# Nanobody design against a Microbulbifer antibiotic biosynthesis monooxygenase

The target was an antibiotic biosynthesis monooxygenase from Microbulbifer.

Target sequence: MVHLFLRGNVKDFNAWYKVFTEFMPKLKQMGATTTSVYREINNHRDVTVIHEFASKEDAIKYVNNPEVQEVRNQAGVLAPPQVWYTEIQ

Starting nanobody, numbered sequentially rather than by an antibody scheme: QVQLVESGGALVQPGGSLRLSCAASGFTLSGSGARWYRQAPGKEREWVAAIFSSIDFTTYEDSVKGRFTISRDDARNTVYLQMNSLKPEDTAVYYCAASDGKLARGKILREDDYHWGQGTQVTVSS

Predicted complex (target, then binder):
């Protein structure tokens, strides 16, 4: 079980969240078993997403998929997100 | 040489339908997203629809949801925009845009990074 942490800045949270919500069924098909969305309390453009994947390999494939990167761009992500591949202790 | 060519624009009555085509040459659409934009007289160019075919995902601007459908034919290297229930507000020059997937190596694409077509005029008038 891998927890994928993604943190980045978006142009507009509501616009990003709309595209993200539309994309969630494809995320599930790509192996994301759980998804949680957070934004910084004092800066709503600073967004963190946590996904669960069965394996690190699946999480890496998702993060590095070229069309997924273009979806992030379409949603208004301003720079490549910070990425952590983690596990529960 | 990389090129995108739009076609299918016409004069149509309100409530009518059109299908726009955008043929790509010099690169393949299958590795990248393809997009439709439009620009009405005196207005900024606005995004309309996008398709990301290898992950089977499409998304639309709110005012066209349910009326417009973006699709792609990889064998013909062509993207389409099916426009139904057309309204006078849909009158615009329609542009197709796509990234070359080779240029998107983890970088954020800007509109300057897209290949753009020359546009096709759609006019909705009674």
């Amino acid at each position: 079980m891998v927890h994928l942490f993604l943190r980045g800045n978006v142009k507009d949270f509501n616009a990003w969240y709309k595209v993200f919500t539309e994309f969630m069924p494809k995320l599930k098909q790509m192996g994301a078993t759980t998804t949680s969305v957070y934004r910084e309390i004092n800066n709503h453009r600073d967004v963190t997403v946590i996904h669960e994947f069965a394996s690190k390999e699946d999480a890496i494939k998702y993060v590095n998929n070229p069309e997924v990167q273009e979806v992030r761009n379409q949603a208004g992500v301003l720079a490549p997100p910070q990425v952590w591949y983690t596990e529960i202790q | 040489q990389v090129q995108l060519v739009e076609s299918g624009g016409a004069l149509v009555q309100p409530g009518g339908s059109l299908r726009l085509s955008c043929a790509a040459s010099g690169f393949t659409l299958s590795g990248s997203g393809a997009r439709w934009y439009r620009q009405a007289p005196g207005k900024e160019r606005e995004w309309v629809a996008a398709i990301f075919s290898s992950i089977d995902f499409t998304t639309y601007e709110d005012s066209v949801k349910g009326r417009f459908t973006i699709s792609r034919d990889d064998a013909r290297n062509t993207v389409y925009l099916q426009m139904n229930s057309l309204k006078p507000e849909d009158t615009a020059v329609y542009y197709c845009a796509a990234s070359d997937g080779k240029l998107a190596r983890g970088k954020i694409l800007r509109e300057d990074d897209y290949h753009w077509g020359q546009g096709t005029q759609v006019t909705v008038s009674s």

All structures and outcomes here were computed, and none was measured in the laboratory.

## CDR2 and CDR1 against the target helices

Round 1 made the binder mutation F57N, and computed binding went down sharply. In the starting design, Phe57 of CDR2 lay against the target's Val19, Glu22, Phe23, Lys26 and Val71. With asparagine there, the nanobody could not be placed reliably on the target. A small polar amide was probably a poor substitute for a ring covering valines, another ring and the carbon stems of charged side chains.

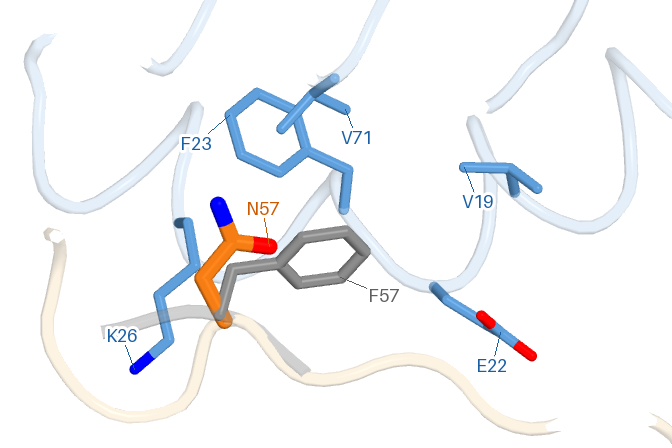
F57N laid onto the parent's pose, with the old side chain in gray, the new one in orange, and target Val19, Glu22, Phe23, Lys26 and Val71 in blue. Each close-up shows one of several predicted models, with close polar atoms joined by dashes; the discussion ignores those that don't recur across predictions.

Round 2 tried F57T on the starting sequence and also came out far behind in the prediction. No dependable binding mode emerged. Threonine offered a methyl group but presumably had too little reach to span the surface that Phe57 had covered.

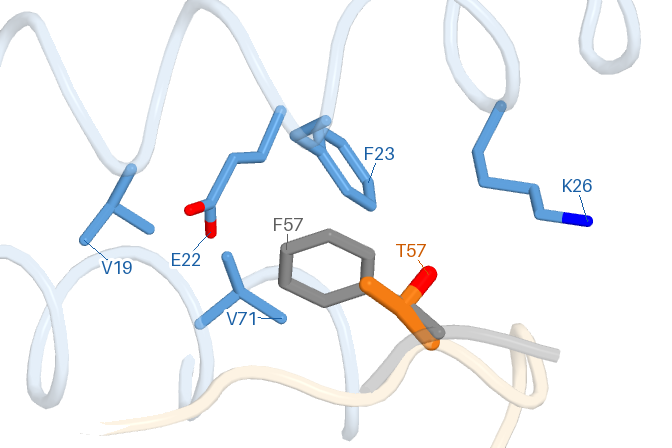
F57T laid onto the parent's pose, with target Val19, Glu22, Phe23, Lys26 and Val71.

In round 3, S54Y was predicted to be deleterious. The binder's Ser54 had made both backbone and side-chain hydrogen bonds with target Glu67, whereas the variant's placement was uncertain. Tyrosine carried its hydroxyl much farther from the backbone, which may have spoiled a close fit around the carboxylate. Serine stayed.

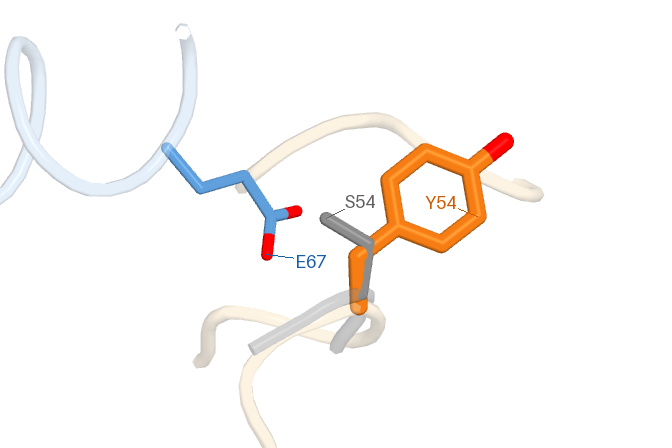
S54Y beside target Glu67.

Round 4 tested G31Y in CDR1, which was predicted to be neutral. Glycine and tyrosine alike only grazed target Glu67, so the ring apparently found nothing useful to rest on. Elsewhere, the binder's Leu109 stopped packing against target Glu70, with no evident net cost. The mutation was not kept.

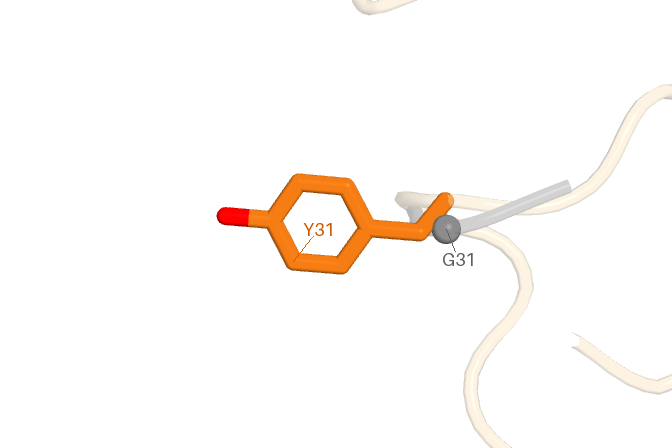
G31Y, with no target residue near enough to be drawn.

## Around target Glu67 and Glu70

Round 5 combined S53I/S99P/A104S, and computed binding went up. Ile53 kept the backbone hydrogen bond that serine had made with target Glu67. In CDR3, Pro99 gave up serine's hydrogen bond to target Glu70 for a marginal contact, and Ser104 had no consistent partner where alanine had brushed target Gln69. The binder also lost hydrogen bonds from Gly33 to target Glu70 and from Arg35 to target Gln74, along with the packing of Ile55 against target Val68.

These losses did not explain the gain. Proline may have stiffened CDR3, but no mutation was tested alone. All three were carried forward into the parent sequence, the best design so far.

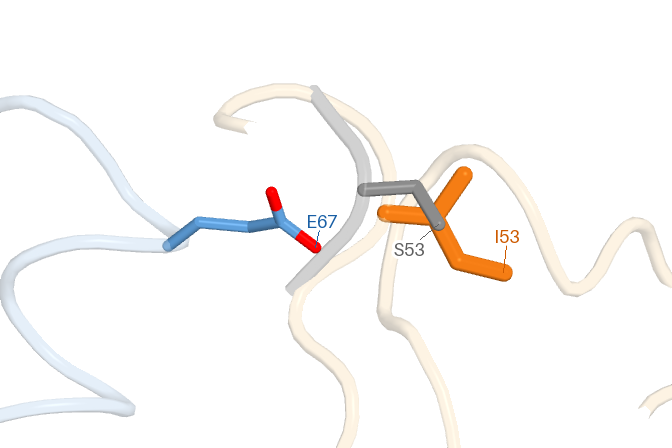
S53I beside target Glu67.

Round 6 introduced R35P, which was predicted to be strongly deleterious. The binder's Arg35 had formed a salt bridge with target Glu70, and the variant had no well-defined position on the target. Proline removed both a positive charge facing an acidic helix and a backbone amide hydrogen, so lost charge pairing and local distortion were both plausible causes. Arg35 was retained.

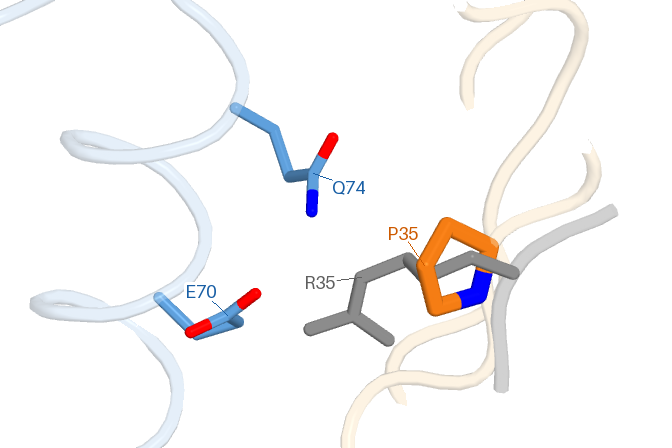
R35P with target Glu70 and Gln74.

## CDR3 near target Asn64 and Pro66, and CDR2 near Lys26

In round 7, R105P came out ahead in the prediction. Arg105 had only skimmed target Asn64 and Gln69, whereas Pro105 rested against Asn64 and made a backbone hydrogen bond with Gln69. The binder's Leu103 also gained packing against target Pro66, although its Asp56 lost a salt bridge and a backbone hydrogen bond to target Lys26. The compact, rigid ring probably helped CDR3 settle against this stretch of the target. Pro105 joined the parent sequence.

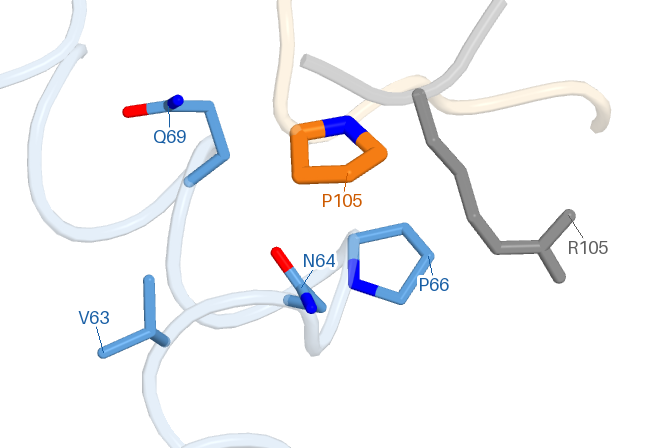
R105P with target Val63, Asn64, Pro66 and Gln69.

Round 8 made D56Y/F57L/K107N, and computed binding fell steeply. In the parent, Phe57 covered target Val19, Glu22, Phe23 and Val71, while Asp56 had only a slight contact with target Lys26, as did Lys107 with target Gln69 and Pro80. The variant gave no trustworthy complex and was dropped. Loss of the Phe57 ring was a likely contributor, given the earlier rounds, but the accompanying mutations prevented a verdict on leucine itself.

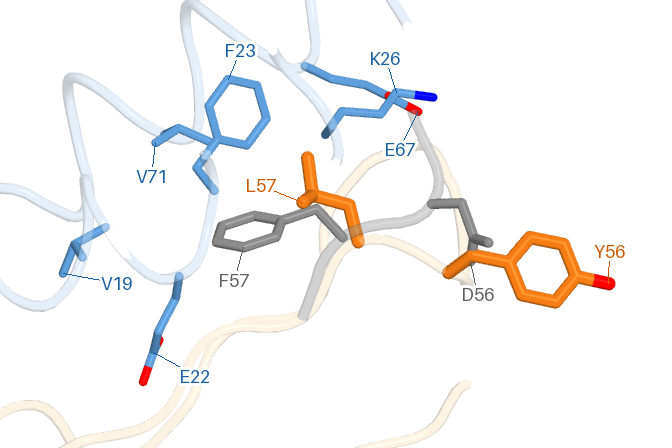
D56Y/F57L with target Val19, Glu22, Phe23, Lys26, Glu67 and Val71.

L103G, in round 9, was predicted to be deleterious. Leu103 had lain across target Pro66, Glu67 and Glu70, and glycine kept only a faint contact with Pro66. Removing the side chain took away nonpolar packing and may also have loosened the loop. The parent sequence kept leucine.

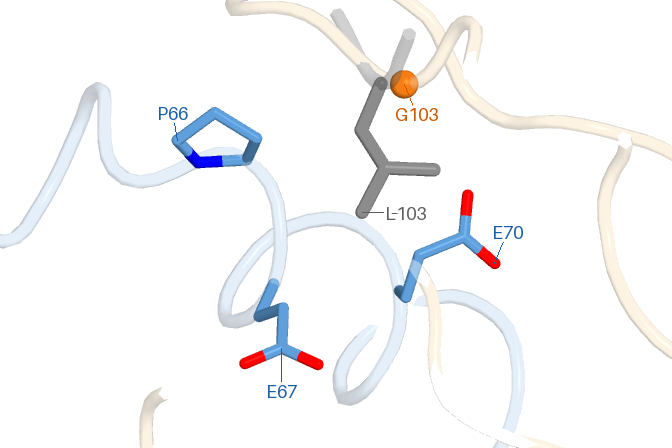
L103G with target Pro66, Glu67 and Glu70.

Round 10 tried I53S/P105N/K107R and finished far behind the parent sequence in the prediction. Ser53 added a hydrogen bond to target Glu67 on top of the backbone one. However, Asn105 held none of proline's contacts with target Asn64 and Gln69, and Arg107 merely grazed Gln69, where lysine had also reached target Pro80.

Other binder residues shifted too: Phe52 traded packing against target Gln74 for Glu67, Phe57 lost target Val19, and Leu103 lost target Pro66. The extra hydrogen bond apparently could not offset the lost packing, although blame could not be assigned to one mutation. None was kept.

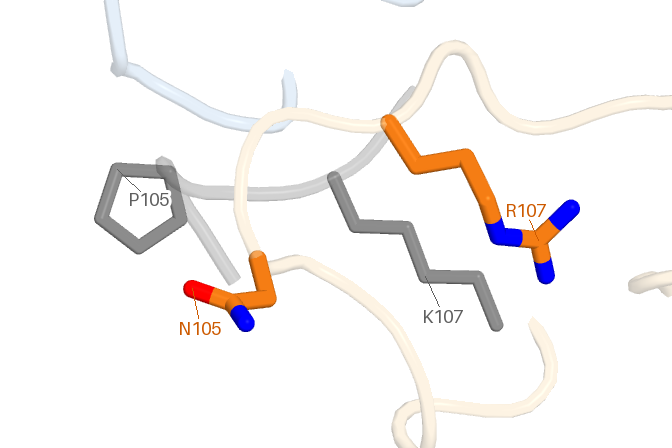
P105N/K107R with the parent binder laid onto the new pose and no target residue close enough to be drawn.

## CDR2 and CDR3 around the target's Pro66 to Gln74 helix

With F52V in round 11, computed binding went down by a wide margin. Phe52 of CDR2 had sat against target Glu70, Val71 and Gln74, and the valine variant could not be positioned with any certainty. Since valine was also nonpolar, the result suggested that this site needed the size or flat face of the ring. Phe52 stayed.

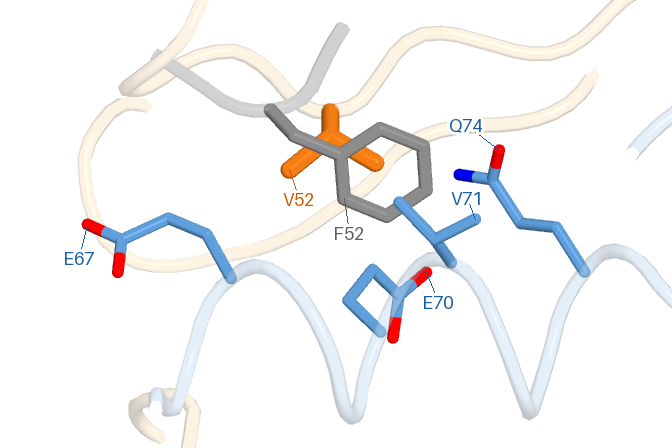
F52V with target Glu67, Glu70, Val71 and Gln74.

Round 12 tested D56W, which was predicted to be highly deleterious. Asp56 had only a glancing contact with target Lys26 in the parent, yet the variant lacked a reliable binding mode and was discarded. So slight a contact did not explain so large an effect. The indole may have crowded the loop, or aspartate may have mattered for its shape or for attraction to the lysine. The result also made D56Y a suspect in round 8.

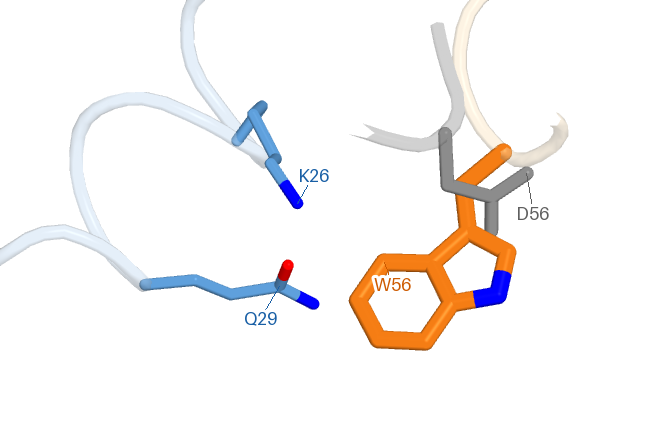
D56W with target Lys26 and Gln29.

Round 13 combined S30D/P99Y/Y114S and came out far behind in the prediction. The binder's Tyr114 had hydrogen-bonded to target Glu70 and Asn73, while Ser30 lay at the fringe of target Glu67 and Pro99 at that of Glu70. The new complex was too uncertain to read. Serine was probably too short to replace Tyr114, but charge repulsion from Asp30 or bulk from Tyr99 could also have contributed. The parent sequence was unchanged.

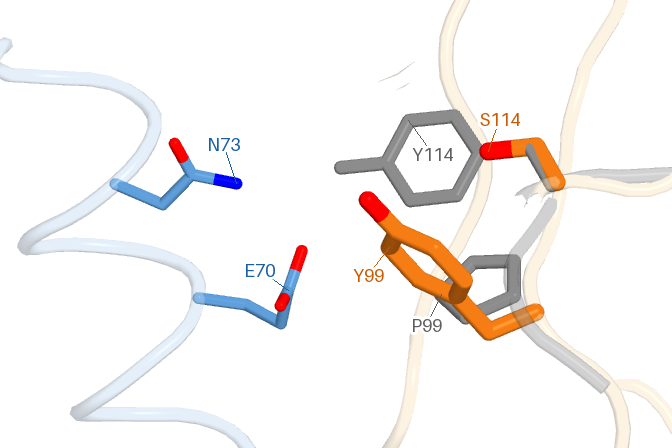
P99Y/Y114S laid onto the parent's pose, with target Glu70 and Asn73.

In round 14, G106D was predicted to be beneficial. Both glycine and aspartate made only light contact with target Gln69 and Pro80, so the contacts offered no explanation. Replacing a flexible glycine may have steadied CDR3. Asp106 entered the parent sequence.

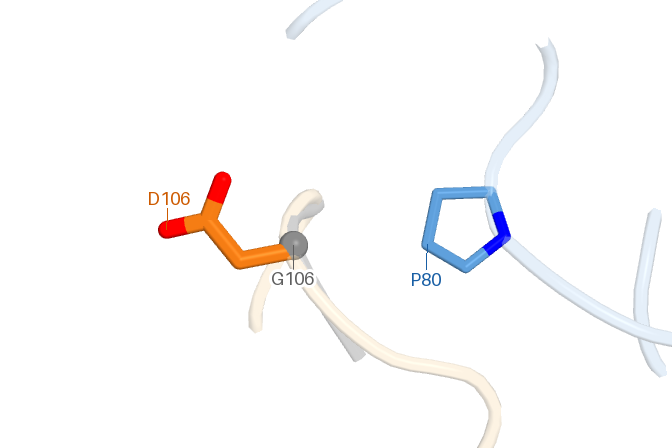
G106D near target Pro80.

Round 15 made F52R/I55T/L109H, and computed binding dropped heavily. In the parent, Phe52 covered target Glu70, Val71 and Gln74. Ile55 nestled against target Phe23, Met30 and Glu67, with backbone hydrogen bonds to Lys26 and Glu67, and Leu109 leaned on target Glu70, with a backbone hydrogen bond to Asn73. The variant found no convincing placement and was set aside. Making these nonpolar side chains polar or charged probably disrupted packing, and round 11 had already shown position 52 to be sensitive, but the individual effects were not separated.

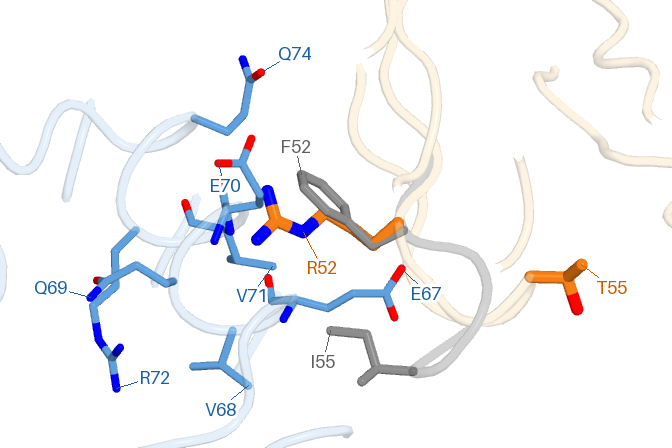
F52R/I55T laid onto the parent's pose, with target residues including Glu67, Glu70, Val71 and Gln74.

I53F/D106E/Y114N, in round 16, was predicted to be strongly deleterious. Phe53 only grazed target Glu67, losing isoleucine's backbone hydrogen bond. Glu106 kept a faint contact with target Pro80 but none with Gln69, and Asn114 had no stable partner in place of tyrosine's hydrogen bonds to target Glu70 and Asn73. As in round 13, shortening residue 114 accompanied a large predicted loss, though again in combination. These mutations were not adopted.

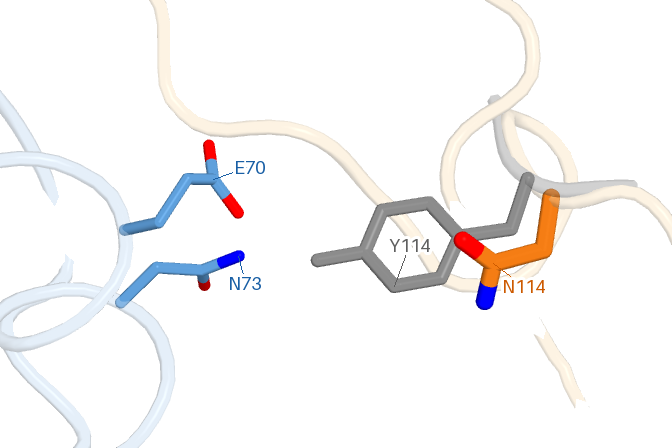
Y114N with target Glu70 and Asn73.

## The whole interface

The best design was the one from round 14, carrying S53I/S99P/A104S/R105P/G106D. It came out far ahead of the starting nanobody in the prediction, with a confidently modelled interface.

Final sequence: QVQLVESGGALVQPGGSLRLSCAASGFTLSGSGARWYRQAPGKEREWVAAIFISIDFTTYEDSVKGRFTISRDDARNTVYLQMNSLKPEDTAVYYCAAPDGKLSPDKILREDDYHWGQGTQVTVSS

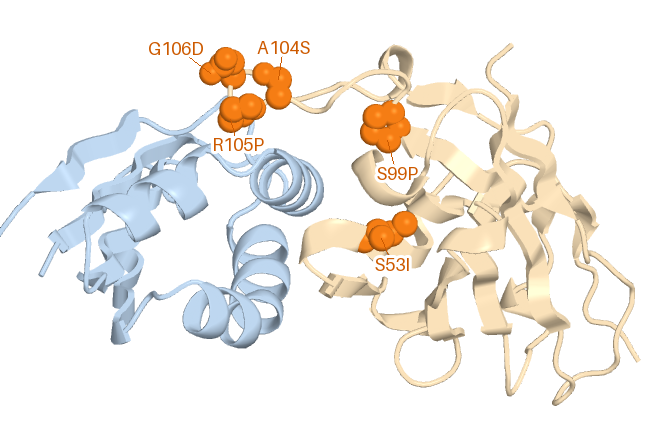
The final complex, with the target in pale blue, the binder in pale orange and the side chains that differ from the start as orange spheres.

The predictions favored large nonpolar side chains against the target's helices. In CDR2, that meant an aromatic Phe52 on target Glu70, Val71 and Gln74, an aromatic Phe57 on target Glu22, Phe23 and Val71, and Ile55 on target Phe23 and Met30. In CDR3, Leu103 and Leu109 covered the target helix around Glu70, and Ile108 extended to target Leu78 and Ala79. Single mutations supported the roles of Phe52, Phe57 and Leu103, while the others were inferred mainly from contacts.

Around this packing, the favored design met target Glu70 with a positive Arg35 and a long, hydrogen-bonding Tyr114. It held target Glu67 through backbone hydrogen bonds at binder positions 53 to 55, with a small serine at 54. The binder's Asp62 paired with target Lys18, and its Thr59 and Lys65 with target Glu22, though these were never varied. The predicted gains came at lightly engaged loop positions, most clearly from proline at 105 and aspartate at 106.

The predictions argued against shrinking the binder's Phe52, Phe57 or Leu103, placing bulky aromatics at 54 or 56, and putting proline at 35. Less directly, they also disfavored making the packing residues polar, shortening Tyr114 or giving up Pro105.